Researcher: The surface our minibinder covers is mostly helical, with hydrophobic patches among charged side chains. It belongs to an HTH marR-type domain-containing protein from Bacilli.

Target sequence: MSLYEQVKRINEAEYTINRLVFKHYKQYLNSGITTQQAVLLDIVYLLKRITVGEIAIEMNISSSAVSQLIAKLEKKQYIKREVNPQNRREVFITLDDKGMEYFKKQDYVEQQVADKIYSKLSSIEIDELERIVNKLREIAMKEL

Starting binder, 63 residues: MDLAERLLAIAKYLAANPAGSRDPETRRLRREARSIILQLADLDDEDSEFVIFEARRYIRMQR

Here is the predicted structure of the unmutated complex.
């Protein structure tokens, strides 16, 4: 078996693992929001306190389109408007209870993957896996 | 490079290179990734759904 074929089998195994995780958890993670709404939530999650204008820039859509997305997400309690108490002209979009729950569910899935799959490796095996993957990343950064 | 391959490459790059959220190159790549996500969502098939799921996982979990 060539190195090329062995690398292909490694990649195929990784793809299979990731596909199984997707299949098993996609219904649990189903929030009933559109992909465009999910993209907006990701931006709010990443940047924390962000204005409508800033969201429009990040999504490359009009402020009017952002306001429509925000209205729907606010109604479902995924996000909320917070006025800066020290500057009333500044209004931030932040996560509300459902938004925090949305991302907590994703964190829970990652904990489940670790607990159900990675926990079956010995501590030596998981340490070696981490070392090897980090080494490959360093090589790729230098060679590519 | 097809859209799925490009999206995953960007997601892995962003996960490995935790430049500040306001770094111009990082912001440009995030915008490109979001554009690809929306294009893949329009295909409305399971393979595209999986690719979006993986890309978002890379971005969120490897920071």
């Amino acid at each position: 078996m060539s190195l090329y074929e062995q690398v292909k089998r490694i990649n195929e195994a990784e793809y299979t693992i990731n596909r199984l995780v997707f299949k098993h958890y996609k219904q649990y993670l189903n929030s009933g929001i559109t992909t465009q709404q999910a993209v907006l939530l990701d931006i709010v999650y990443l940047l924390k306190r962000i204005t409508v204008g800033e969201i429009a820039i990040e999504m490359n859509i009009s402020s009017s389109a952002v306001s429509q997305l925000i209205a729907k997400l606010e109604k479902k309690q995924y996000i909320k408007r917070e006025v800066n108490p020290q500057n009333r002209r500044e209004v931030f979009i932040t996560l509300d209870d459902k938004g925090m729950e949305y991302f907590k569910k994703q964190d829970y899935v990652e904990q489940q993957v670790a607990d159900k799959i990675y926990s079956k490796l010995s501590s030596i095996e998981i340490d070696e896996l981490e070392r090897i993957v980090n080494k490959l990343r360093e090589i790729a950064m230098k060679e590519l | 490079m097809d859209l799925a391959e490009r999206l995953l490459a960007i997601a892995k790059y962003l996960a490995a290179n935790p430049a500040g959220s306001r770094d111009p190159e990082t912001r440009r790549l995030r915008r490109e990734a979001r554009s690809i996500i929306l294009q893949l969502a329009d295909l409305d098939d399971e393979d595209s759904e999986f690719v979006i799921f993986e890309a978002r996982r890379y971005i969120r979990m490897q920071r």

How are swaps judged?

Modeller: Structures and outcomes alike are computed, not measured, with each effect drawn from comparing predicted interfaces. The binder engages through its second and third helices, and each candidate is compared with the current lead, the best design so far.

Researcher: What does Tyr58Arg do in helix 3?

Modeller: It leaves predicted binding about the same. Tyrosine has no consistent partner, while arginine forms a salt bridge with target Glu14, but that brings no clear advantage and the starting design stays.

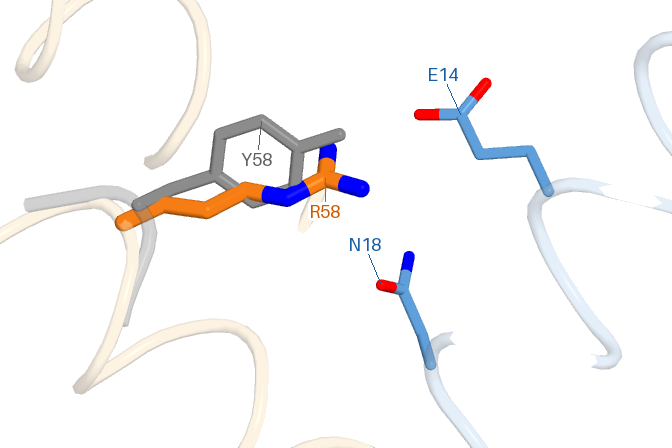
Tyr58Arg beside target Glu14 and Asn18, with the old side chain gray, the new one orange and target residues blue. In every panel, a dashed line is a polar contact in that particular model; only those that persist from model to model count as bonds in the text.

Researcher: And Arg31Gln, in helix 2?

Modeller: It scores level and is dropped. Glutamine keeps arginine's packing against target Glu58 and adds a hydrogen bond to the backbone of target Ile57, suggesting that the positive charge is dispensable.

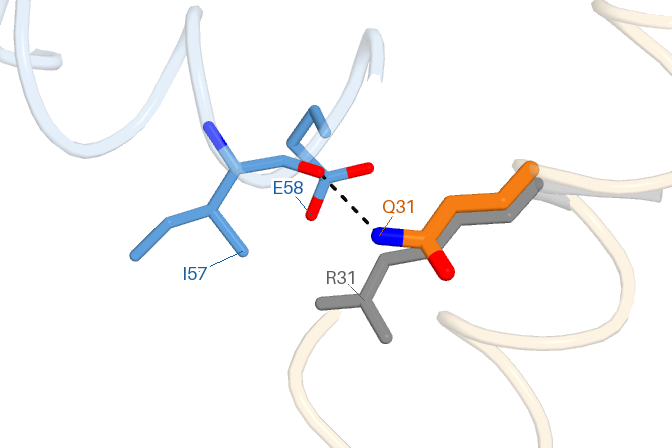
Arg31Gln with target Ile57 and Glu58.

Researcher: What about Glu46Gln, in helix 3?

Modeller: Predicted binding hardly changes, so the current lead stands. The neutral amide gives up a salt bridge with target Arg19 and only grazes it. Binder Asp47 still pairs with that arginine, which may cushion the loss.

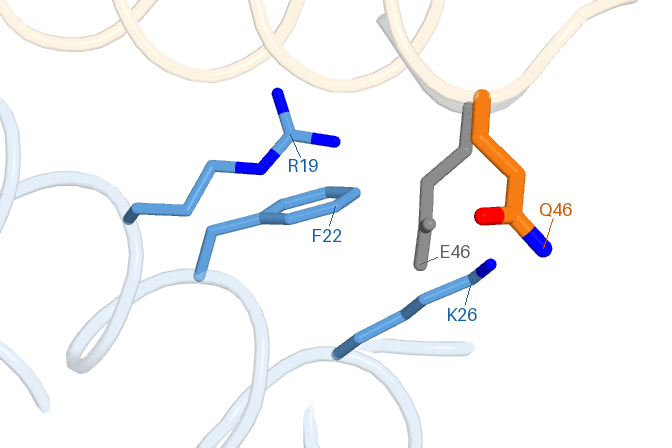
Glu46Gln with target Arg19, Phe22 and Lys26.

Researcher: How does Arg27Val fare in helix 2?

Modeller: It is computed to be neutral and is not kept. Arginine's salt bridge with target Glu58 disappears, and valine finds no lasting contact. Binder Arg31 takes up the pairing, perhaps compensating.

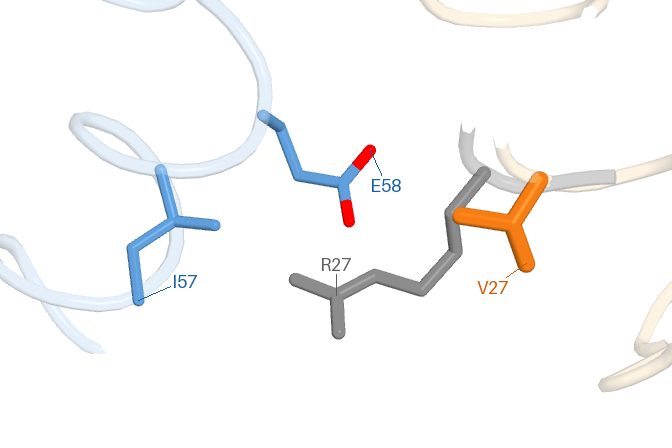
Arg27Val with target Ile57 and Glu58.

Researcher: And Arg27Phe?

Modeller: That is predicted to strengthen binding, and it becomes the current lead. The ring rests against target Ile57, while binder Arg30 takes over the bridge to target Glu58. Binder Arg31 also gains a hydrogen bond to target Asn60, and binder Ala19 replaces Arg30 against target Leu46. The likely benefit is added hydrophobic contact without sacrificing charge pairing.

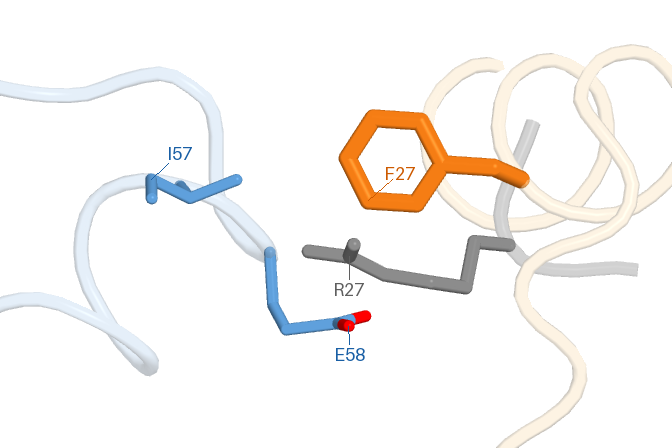
Arg27Phe with target Ile57 and Glu58.

Researcher: With Phe27 in the binder, what does Glu46Gln do?

Modeller: Again it scores about the same, and glutamate stays. In this lead, glutamate lies against target Phe22 and pairs with Lys26, whereas glutamine only brushes those two and Arg19. These contacts appear to contribute little.

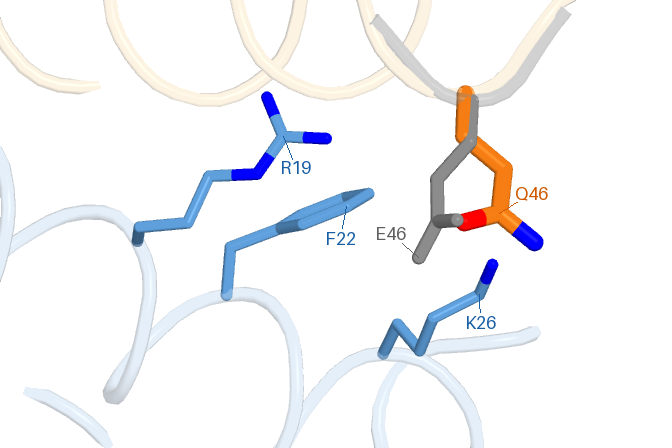
Glu46Gln beside target Arg19, Phe22 and Lys26.

Researcher: What happens with Arg34Tyr, in helix 2?

Modeller: The candidate ties with the current lead and is set aside. Tyrosine preserves the packing against target Val39 and Ile43, but loses arginine's salt bridge and backbone hydrogen bond to target Glu58.

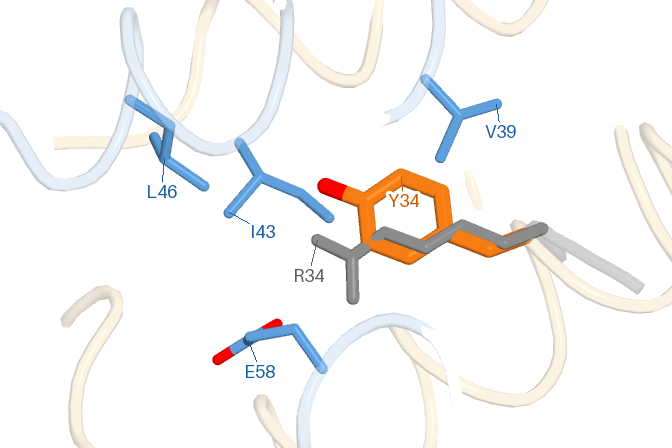
Arg34Tyr with target Val39, Ile43, Leu46 and Glu58.

Researcher: And the smaller Arg34Val?

Modeller: It is an equivalent predicted binder, so arginine remains. Valine touches target Val39 and Met59, giving up Ile43 and Glu58, while binder Arg22 gains a bridge to target Glu54. All three side chains reach target Val39, so nonpolar packing may matter more here than charge.

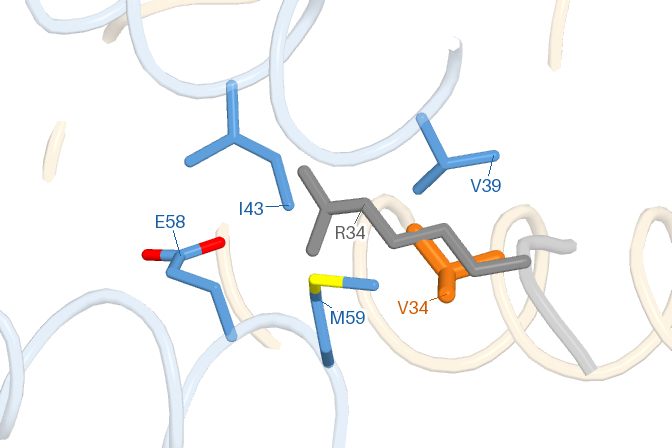
Arg34Val with target Val39, Ile43, Glu58 and Met59.

Researcher: What does Ile59Val do in helix 3?

Modeller: It is predicted to weaken binding and is rejected. Isoleucine just reaches target Leu46, and the shorter valine has no stable contact. Binder Arg60 also shifts from target Phe103 to Glu110, so the cost may be partly indirect.

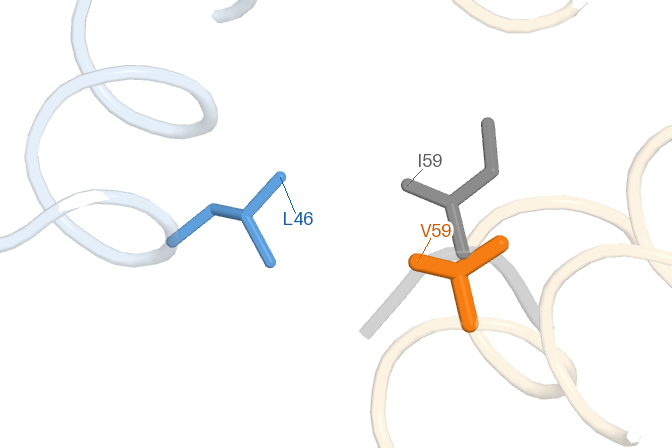
Ile59Val with target Leu46.

Researcher: How about Phe53Leu, on the same helix?

Modeller: Predicted binding holds steady, and the swap is not adopted. Phenylalanine spans target Val21, Phe22 and Leu29, while leucine retains only Phe22. Binder Arg57 loses its bridge to target Glu110, though new packing elsewhere, including binder Arg60 against target Tyr45, may offset these losses.

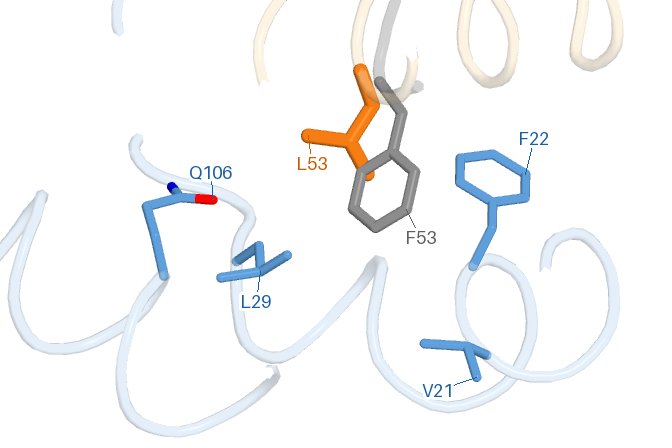
Phe53Leu with target Val21, Phe22, Leu29 and Gln106.

Researcher: And Gln62Arg, in the binder's tail?

Modeller: It scores alongside the current lead, which stays. Either side chain merely skims target Leu46, and the added charge finds no partner.

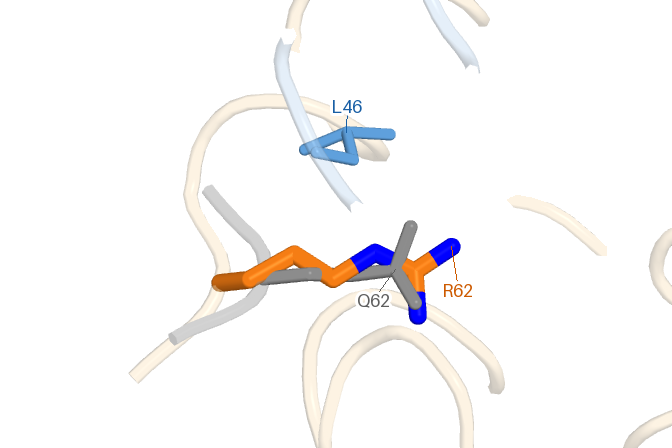
Gln62Arg with target Leu46.

Researcher: What comes of Asp47Glu, in helix 3?

Modeller: This candidate is a better predicted binder and becomes the current lead, retaining Phe27. Both acids form a salt bridge with target Arg19, so the contacts alone do not explain the gain. Glutamate's extra methylene might allow a more comfortable pairing geometry.

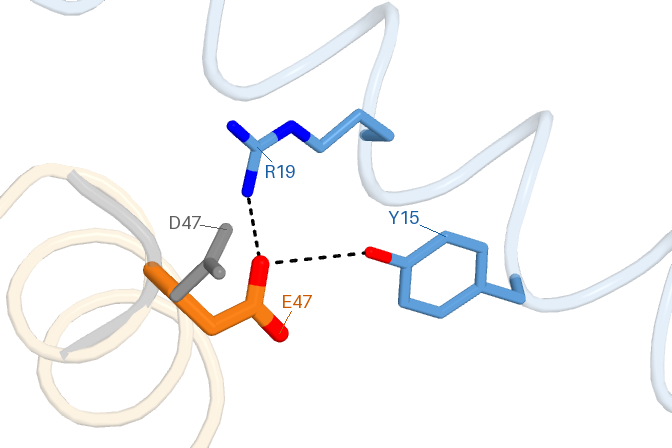
Asp47Glu with target Tyr15 and Arg19.

Researcher: What about Ile37His, in helix 2?

Modeller: It scores far below the current lead and is discarded. Isoleucine lightly touches target Thr35 and Val39, while histidine packs against both. A polar ring may fit poorly in this partly nonpolar spot and disturb the interface: binder Ala19 loses target Leu46, and binder Arg60 loses target Phe103.

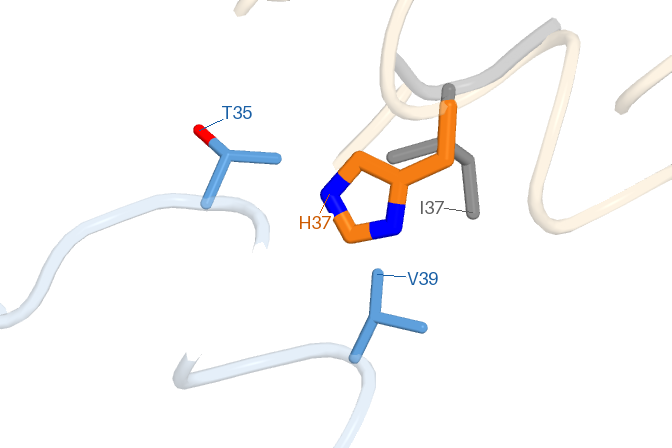
Ile37His with target Thr35 and Val39.

Researcher: And Glu46Asp?

Modeller: It makes no appreciable predicted difference and is left out. Glutamate now pairs with target Arg19, and aspartate pairs with both Arg19 and Lys26. As the glutamine swaps suggest, salt bridges from this position seem to carry little weight.

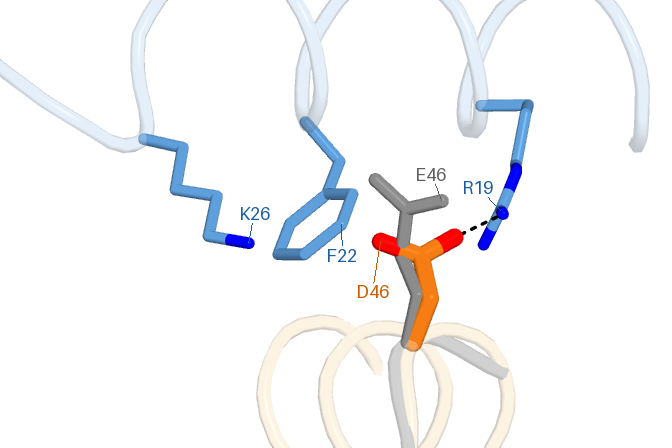
Glu46Asp with target Arg19, Phe22 and Lys26.

Researcher: How does Arg57Met fare in helix 3?

Modeller: It is computed to be strongly unfavorable, so arginine stays. Methionine loses the salt bridge to target Glu110 and makes no steady replacement contact. That bridge also vanishes with Phe53Leu at no net cost, so what matters may be a positive charge nearby more than the exact pairing.

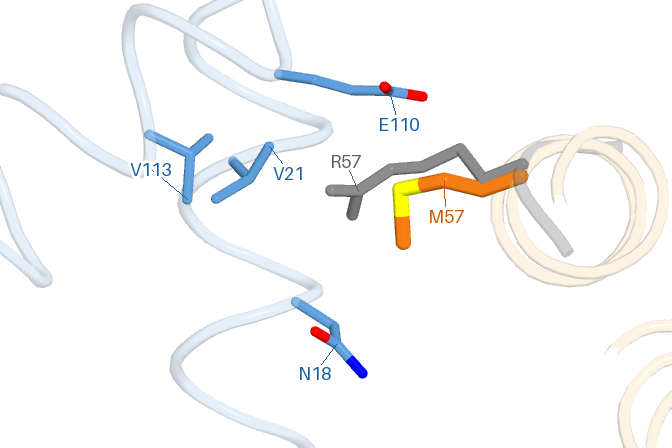
Arg57Met with target Asn18, Val21, Glu110 and Val113.

Researcher: What does Arg31Tyr do?

Modeller: It gives a much poorer predicted binder and is not kept. Tyrosine retains the hydrogen bond and packing with target Asn60, but loses contact with target Glu58. Glutamine keeps that contact and is tolerated in the starting design, so a flexible polar chain may fit better than a rigid ring.

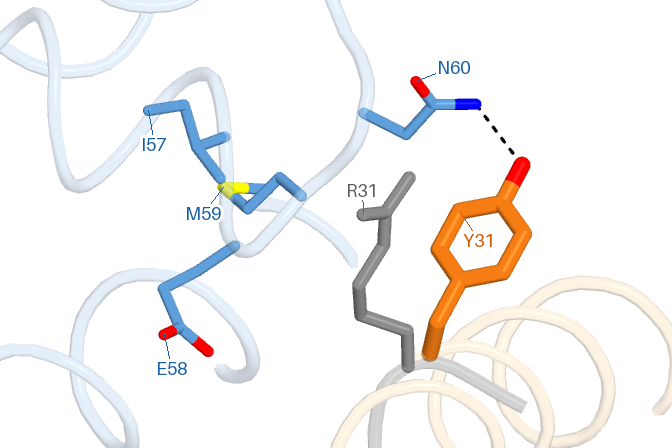
Arg31Tyr with target Ile57, Glu58, Met59 and Asn60.

Researcher: And Phe27Leu?

Modeller: It scores below the current lead, so phenylalanine stays. Leucine loses the packing against target Ile57 and only grazes Glu58, and the neighboring contacts gained with phenylalanine disappear. Since valine brings no gain over arginine either, the ring's reach and shape probably matter beyond hydrophobicity alone.

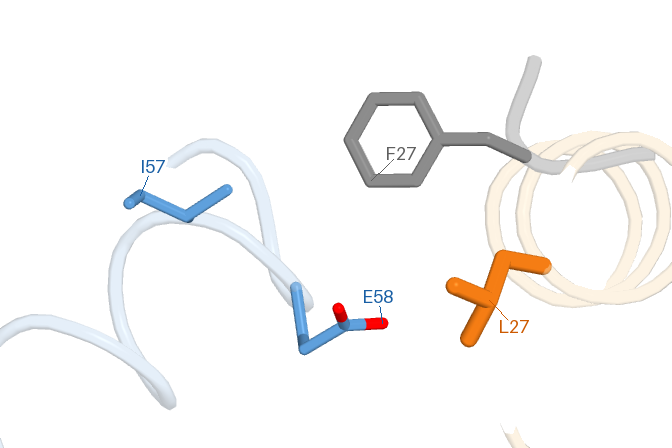
Phe27Leu with target Ile57 and Glu58.

Researcher: Which design comes out best overall?

Modeller: Arg27Phe/Asp47Glu, which scores far above the start and has a confidently predicted interface.

Its sequence is: MDLAERLLAIAKYLAANPAGSRDPETFRLRREARSIILQLADLDDEESEFVIFEARRYIRMQR

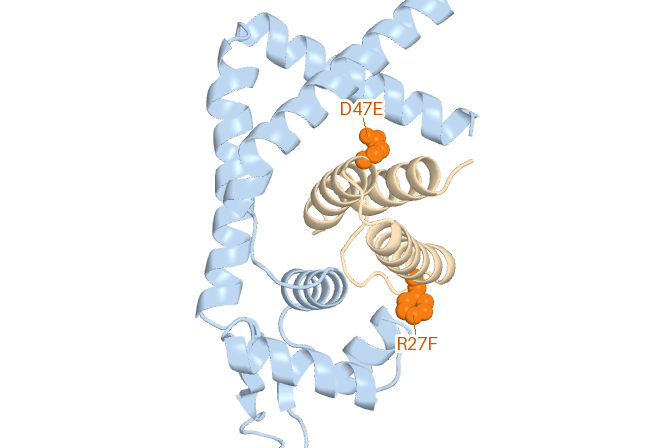
The final complex, with the target pale blue, the binder pale orange and the Arg27Phe/Asp47Glu side chains as orange spheres.

Researcher: So what does this target want from a binder?

Modeller: The predictions favor phenylalanine at binder position 27 against target Ile57, glutamate at 47 opposite target Arg19, and arginine at 57 near target Glu110. They also favor a flexible polar residue at binder position 31 and isoleucine at 37 and 59.

In the modelled interface, binder Phe50 covers target Tyr15, Asn18, Arg19 and Phe22, and binder Arg56 pairs with target Asp42, though no swap tests either. Binder positions 34, 46, 53, 58 and 62 tolerate the alternatives tried, and an extra salt bridge does not reliably improve predicted binding. In the binder, the predictions argue against smaller aliphatic residues at 27, tyrosine at 31, histidine at 37, methionine at 57 and valine at 59.